Side-chain substitutions in a minibinder against ribosomal protein L7Ae

The site on ribosomal protein L7Ae from Bacillota posed a mixed chemical problem. On a largely helical surface, leucine, alanine and glycine lay among positively charged arginines and lysines, so a binder had to cover nonpolar ground while accommodating the charges around it. All structures and effects described here were computed, and none rests on a binding measurement.

Target sequence: MNRLLSTISLTKRAGKLLMGFDQVKDAVLKGEAEIVLTASDLSEKSRKGMDLICEAENIESFTLPISMDEFAYEIGKRTGIIAVTDPGLAGKLRTMLSRETEK

Starting sequence of the 87-residue minibinder: SNIIEREFREFLEKQPPEYKVPLILIYLNLEDLIDLGRPDEKTLKKLAEAKKLVPKESFEQVANIFIEFADEKGREIVKEAVRIVNQ

Computed backbone of the complex, before any changes:
């Protein structure tokens, strides 16, 4: 859990993190997003909207066990939707998320 | 742990933007090696690939953060990884 948040924070410091529904949508449509990560308490409307976009563009999206408040504390913006634009960092996050989904 | 991460974050802030991604990948792969407890071949390959994208001194500085602050087992694994990727 701490490693997942820490890696997201490092991704932001490298300039490879997009935050917010509109930025992430634009990146997915442009082919710039490698993965999409959503907060546990993202509204159903926003989740459905982003899931449709990600499905249409074949972009993986993951629901994190992290609230919008925890995002705000760690990355400085209260949002339920972020995207990673770097393939290497996205790969590391996929691996961490595989471990987290084991319960 | 927290000390290693804090030292790495301070180091990273001073680095040119073009090196930040590969330096983060170096940091994460070194953490993976410590977590695995062995010189995993796939992880070493990714470490070596990222190393090629940064100045030698920058790679050494990241490795030295781990060598200084990790426990004895972690330090041994990092030293072995550095030896392998510098061959």
């Amino acid at each position: 859990m701490n490693r997942l948040l820490s890696t997201i924070s490092l991704t932001k410091r490298a300039g490879k993190l997009l935050m917010g529904f509109d930025q992430v949508k634009d990146a997915v449509l442009k082919g710039e997003a490698e993965i999409v990560l959503t907060a546990s308490d993202l509204s159903e409307k926003s989740r459905k909207g982003m899931d449709l976009i990600c499905e249409a563009e074949n972009i993986e999206s993951f629901t994190l066990p992290i609230s919008m408040d925890e995002f705000a504390y760690e990355i400085g913006k209260r949002t339920g939707i972020i995207a990673v634009t770097d393939p290497g960092l996205a790969g590391k996050l996929r691996t961490m998320l595989s471990r987290e989904t084991e319960k | 742990s927290n000390i290693i991460e804090r030292e790495f974050r301070e180091f990273l802030e001073k680095q040119p933007p073009e090196y930040k991604v590969p330096l983060i990948l170096i940091y994460l792969n070194l953490e993976d090696l410590i977590d695995l407890g062995r010189p995993d071949e796939k992880t070493l390959k990714k470490l070596a690939e990222a190393k090629k994208l940064v100045p030698k001194e920058s790679f050494e500085q990241v490795a030295n953060i781990f060598i200084e602050f990790a426990d004895e087992k972690g330090r041994e694994i990092v030293k072995e990884a550095v030896r392998i990727v510098n061959q």

The binder met the target through its first two helices. Each mutant was built on and compared with the current lead, initially the starting design. Every substitution named is in the binder.

(1) E13A removed a helix 1 glutamate that formed a salt bridge with target R13. The predicted verdict for binding was a large impairment. The alanine made no steady contact with the target, and the loss probably reflected the missing charge pair, especially as binder R9 placed another positive charge near target R13.

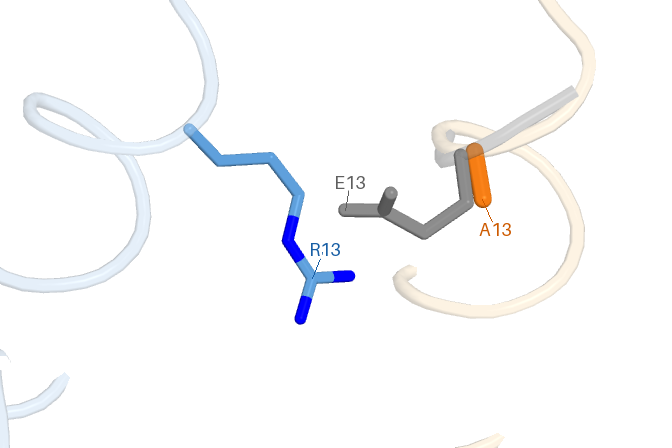
E13A beside target R13, with the old side chain in gray, the new one in orange and target residues in blue. Here and below, any dashes link polar atoms that lie close in one sampled model; the description keeps to bonds found in a majority of the models.

(2) V21L enlarged a helix 2 valine that rested against target K16, D86 and L89. Predicted binding was far worse than that of the current lead. No reliable bound arrangement emerged, so new contacts could not be assigned. The longer leucine may have been too large for the space.

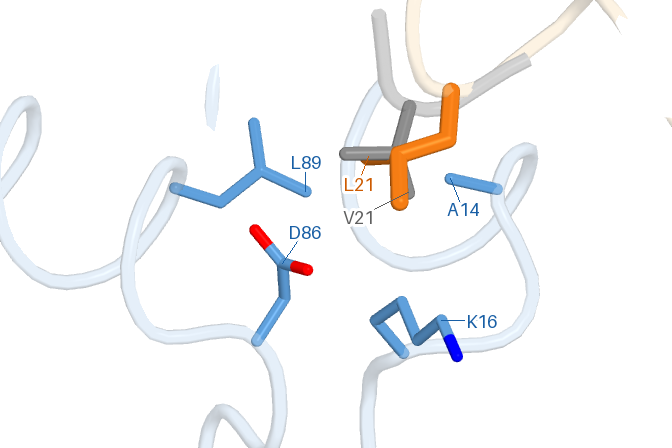
V21L with target A14, K16, D86 and L89.

(3) P17L replaced a helix 2 proline that had no lasting contact with the target. The computed call was a large gain, and this mutant became the current lead. L17 lay against target A14, suggesting that its longer nonpolar side chain covered surface the proline could not reach.

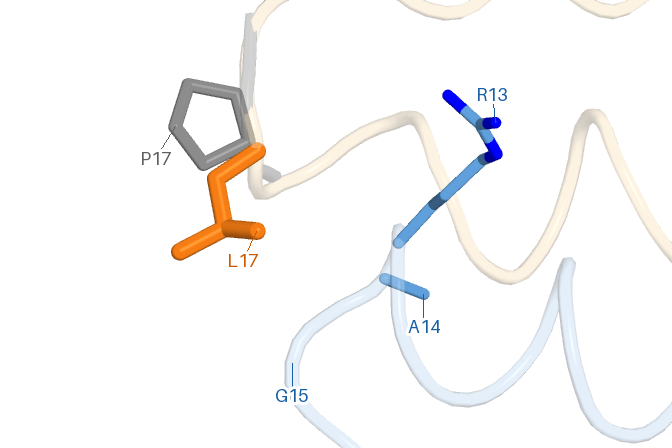
P17L with target R13, A14 and G15.

(4) V21L was tested again, now alongside L17, where the valine still touched target K16, D86 and L89. The mutant was predicted to bind much more loosely than the current lead. L21 kept target D86 and L89 but exchanged K16 for A14. Binder L17 and K20 both lost target A14, and binder I24 moved from target L89 to A14. The leucine apparently displaced its neighbors, consistent with a poor fit in both backgrounds.

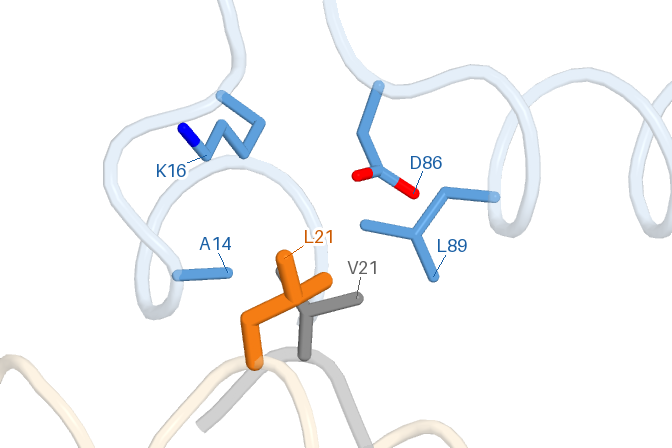
V21L in the L17 background, with target A14, K16, D86 and L89.

(5) D32E lengthened a helix 2 aspartate that formed salt bridges with target R3 and K92. Affinity was estimated to be far lower than that of the current lead. E32 paired with target K92 and R99, binder D35 took up target R3, and the backbone hydrogen bond between binder L28 and target R3 disappeared. Negative charge alone therefore seemed insufficient, and the shorter aspartate probably placed it better.

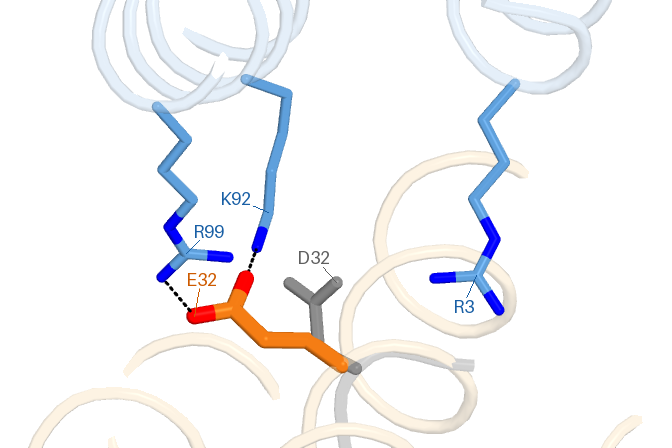
D32E with target R3, K92 and R99.

(6) L28Q altered a helix 2 leucine that lay along target K92 and made a backbone hydrogen bond with target R3. The modelled complex was much weaker, and the binder could not be placed with confidence. Lysine has a nonpolar stem beneath its charged tip, which leucine probably covered better than a polar amide could.

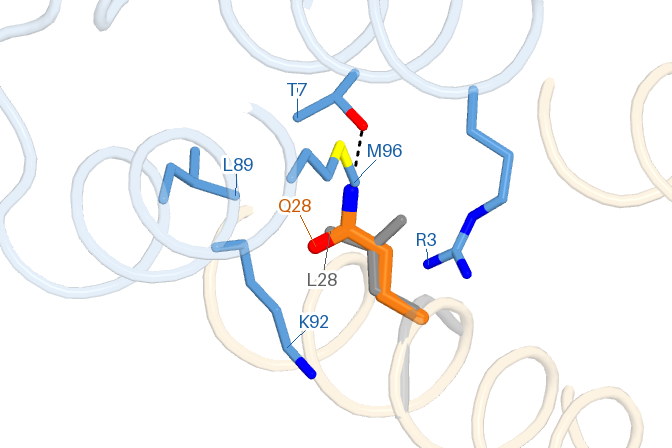
L28Q with target R3, T7, L89, K92 and M96.

(7) L12W put a bulky ring in place of a helix 1 leucine that only grazed target L10. The computed verdict was a severe impairment. W12 found no stable target contact, and the binder shifted. Binder E5 and R9 lost hydrogen bonds to target S6, and binder F8 left target L10. The tryptophan may have disturbed the seating of helix 1.

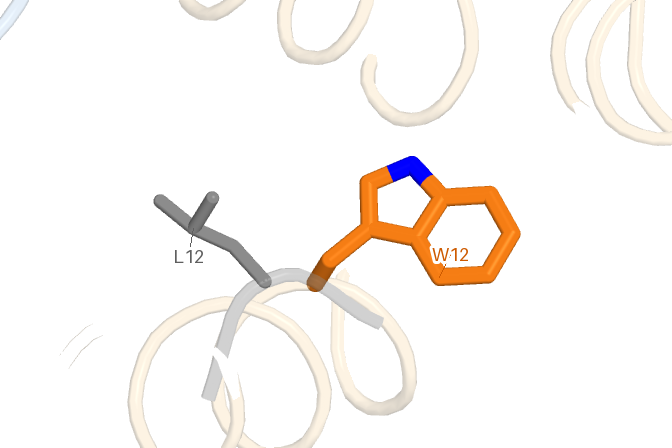
L12W, with the old binder laid onto the new pose and no target residue close enough to be drawn.

(8) L25E introduced an acid where a helix 2 leucine contacted target G88 and L89. Binding was expected to be far worse than that of the current lead, and no dependable pose was found. Although the site was rich in positive charge, this patch was nonpolar, and stripping water from a carboxylate there was probably costly.

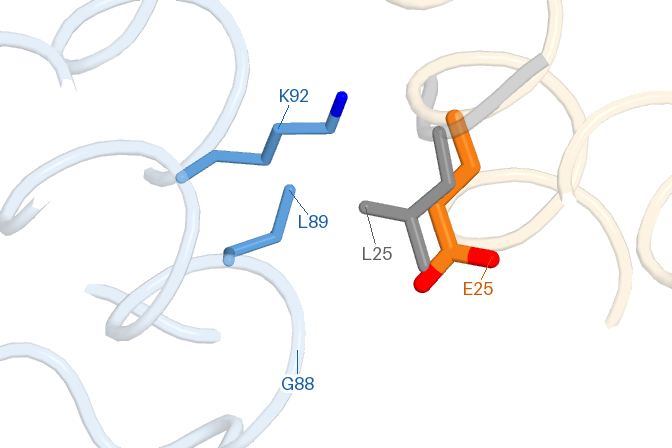
L25E with target G88, L89 and K92.

(9) E31K reversed the charge of a helix 2 glutamate that was salt-bridged to target R3. The predicted call was essentially no change, and the lead was retained. K31 sat near the like charge of target R3, while binder D35 formed a salt bridge with that arginine, possibly in compensation. Hydrogen bonds from binder R9 to the target S6 backbone and from the binder L28 backbone to target R3 were lost.

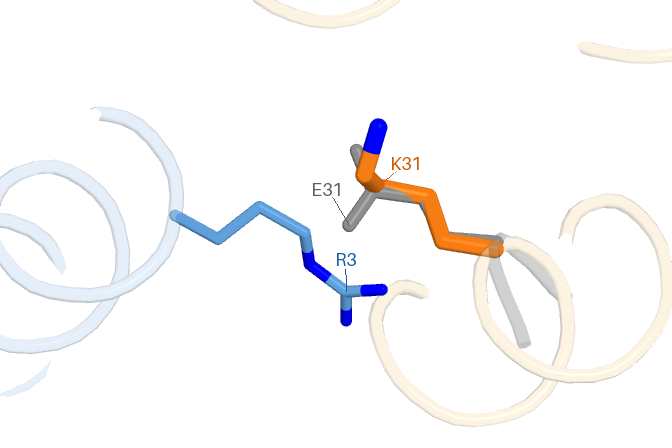
E31K with target R3.

(10) E31Q exchanged the same partner of target R3 for a neutral amide. Predicted binding was about on par with the current lead, which again stayed in place. Q31 lay against target R3 and hydrogen-bonded to it. Binder D35 again paired with that arginine, and the same R9 and L28 hydrogen bonds were lost. Together, these mutants suggested that position 31 needed no acid while others nearby could serve.

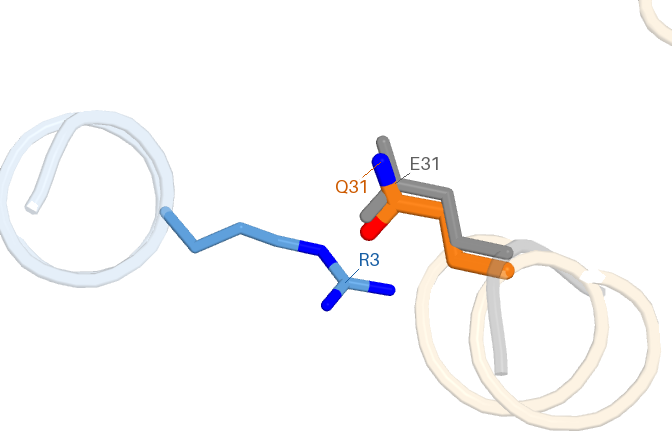
E31Q with target R3.

(11) K20R changed a helix 2 lysine that rested on target A14. Affinity was estimated to be higher than that of the current lead, and this mutant took its place, with L17 retained. R20 kept the contact with target A14 and added a hydrogen bond to the backbone of target R13. The reach and extra donors of the guanidinium group plausibly explained the gain.

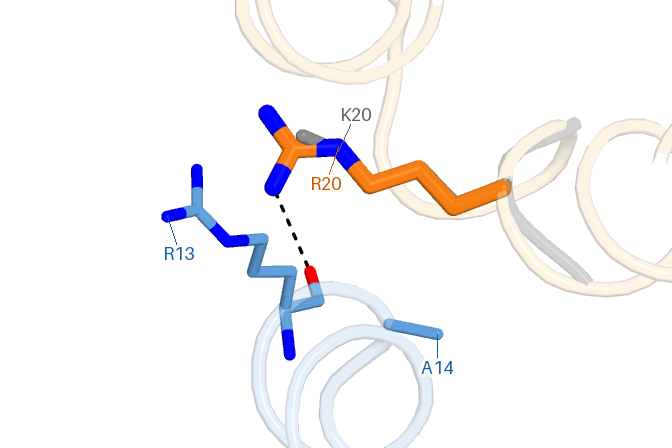
K20R with target R13 and A14.

(12) I24V shortened a helix 2 isoleucine that contacted target L10 and L89. The predicted complex was far weaker and had no well-defined binding position. Valine is only one carbon smaller, but it was probably too short to engage these leucines together.

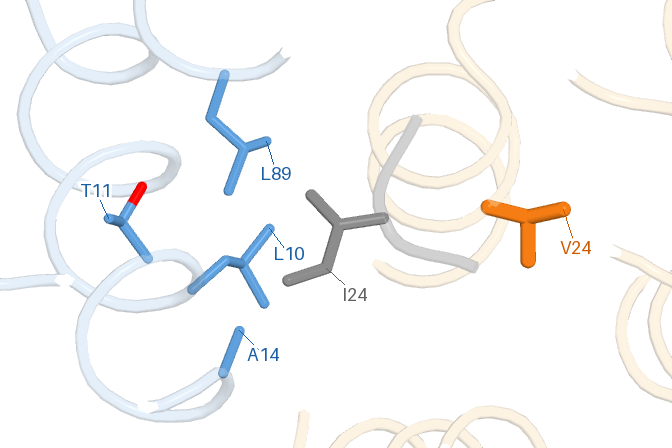
I24V laid onto the earlier design's pose, with target L10, T11, A14 and L89.

(13) D32L put a nonpolar side chain in place of the aspartate paired with target R3 and K92. The modelled verdict was a large impairment, with no trustworthy pose. Leucine could offer no salt bridge. Taken with D32E, this suggested that the position needed both negative charge and short reach.

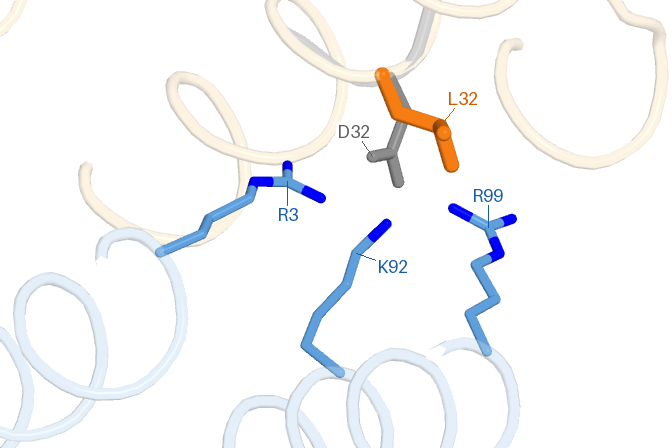
D32L laid onto the earlier design's pose, with target R3, K92 and R99.

(14) F8H replaced a helix 1 phenylalanine that lay against target L10. Computed binding was much worse than that of the current lead. The binder moved, bringing H8 against target G88 and breaking the hydrogen bonds from binder E5 to target S6 and from binder R9 to target S6 and S9. The smaller, more polar ring was probably a poor partner for leucine.

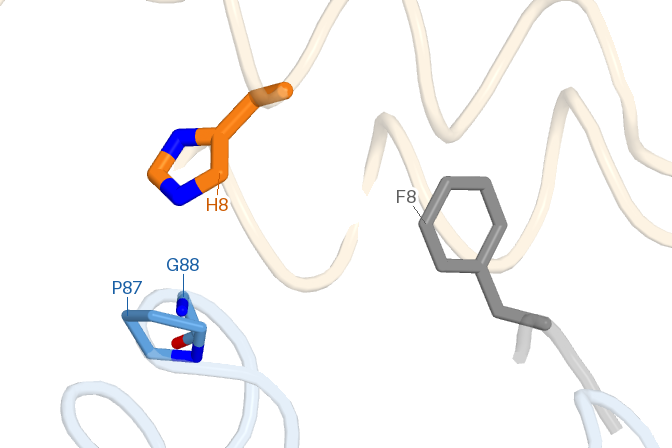
F8H, with the old binder laid onto the new pose and target P87 and G88 drawn.

(15) R9Y changed a helix 1 arginine that hydrogen-bonded to target S6 and S9, touched target L10 and lay near the like charge of target R13. The predicted call was no appreciable change, so R9 was kept. Y9 retained the hydrogen bond to the target S6 backbone and rested on target L10 and R13. Added packing and relief of repulsion may have offset the lost bonds to the serine side chains.

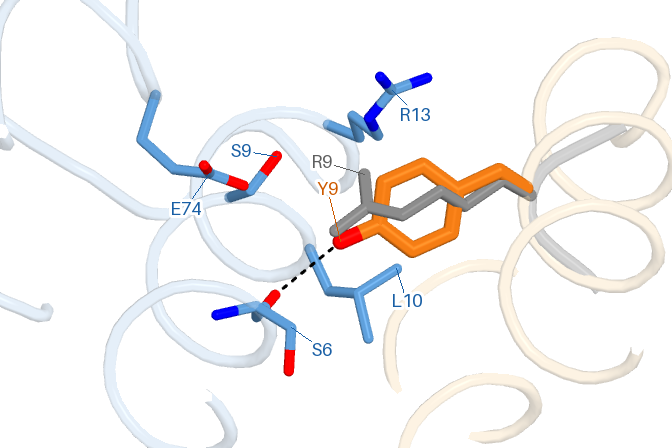
R9Y with target S6, S9, L10, R13 and E74.

(16) I24L moved the branch point of the side chain that touched target L10 and L89. The mutant was expected to bind about as tightly as the current lead and was not adopted. L24 kept those contacts, and binder L28 gained one with target T7. Binder E5 and R9 each lost a hydrogen bond to target S6, and binder L17 left target A14. Side-chain size appeared to matter more here than branching.

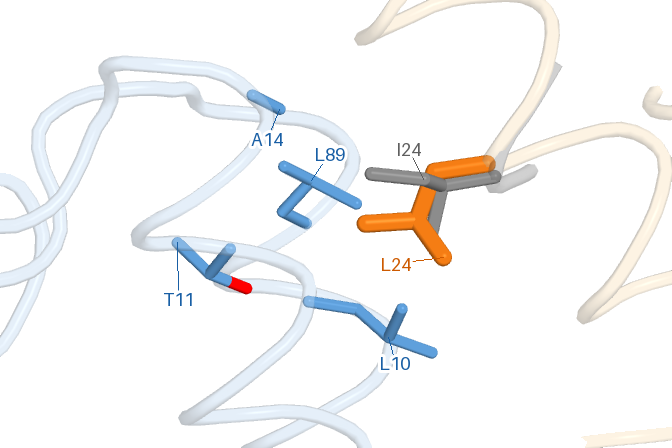
I24L with target L10, T11, A14 and L89.

(17) I24A cut the same partner of target L10 and L89 back to a methyl group. Estimated affinity was far below that of the current lead. A24 made no persistent target contact, and the binder slid, separating E5 and R9 from their hydrogen bonds with target S6, and R9 from target L10. As with valine, too little nonpolar bulk was the likely cause.

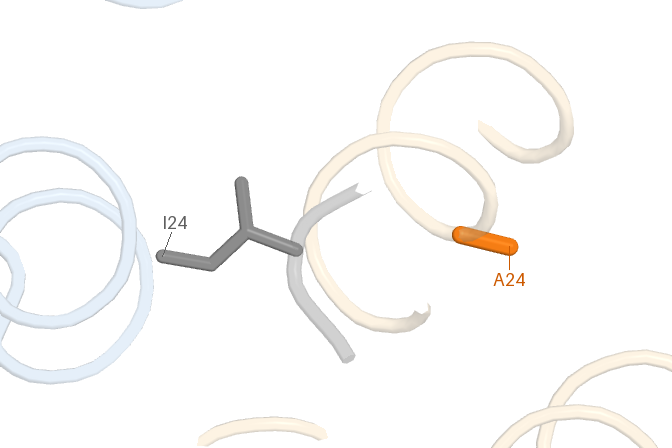
I24A, with the old binder laid onto the new pose and no target residue close enough to be drawn.

The best design overall was P17L+K20R. It was predicted to bind far better than the starting design, and its interface was modelled with confidence.

Final sequence: SNIIEREFREFLEKQPLEYRVPLILIYLNLEDLIDLGRPDEKTLKKLAEAKKLVPKESFEQVANIFIEFADEKGREIVKEAVRIVNQ

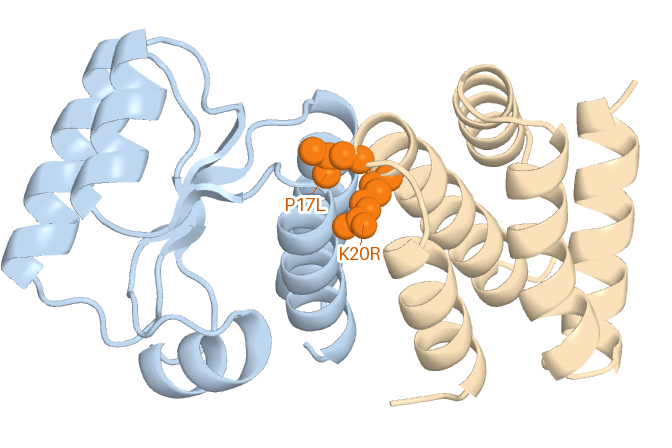
The final complex, with the target in pale blue, the binder in pale orange and the side chains that differ from the start as orange spheres.

The predictions favored a closely fitted nonpolar center over target L10, G88 and L89, with binder F8, V21 and L25 and either isoleucine or leucine at position 24, flanked by L28 along target K92. Near target A14, they favored leucine at binder position 17 and an arginine at 20 able to reach the target R13 backbone. The acids they preferred were binder E13, facing target R13, and the short D32, facing target R3 and K92. Binder positions 9 and 31 tolerated the alternatives tried. The changes predicted to be harmful were extra bulk at 12 or 21, smaller side chains at 24, polar or charged groups at 8, 25 or 28, removal of the acid at 13 or 32, and lengthening of the acid at 32.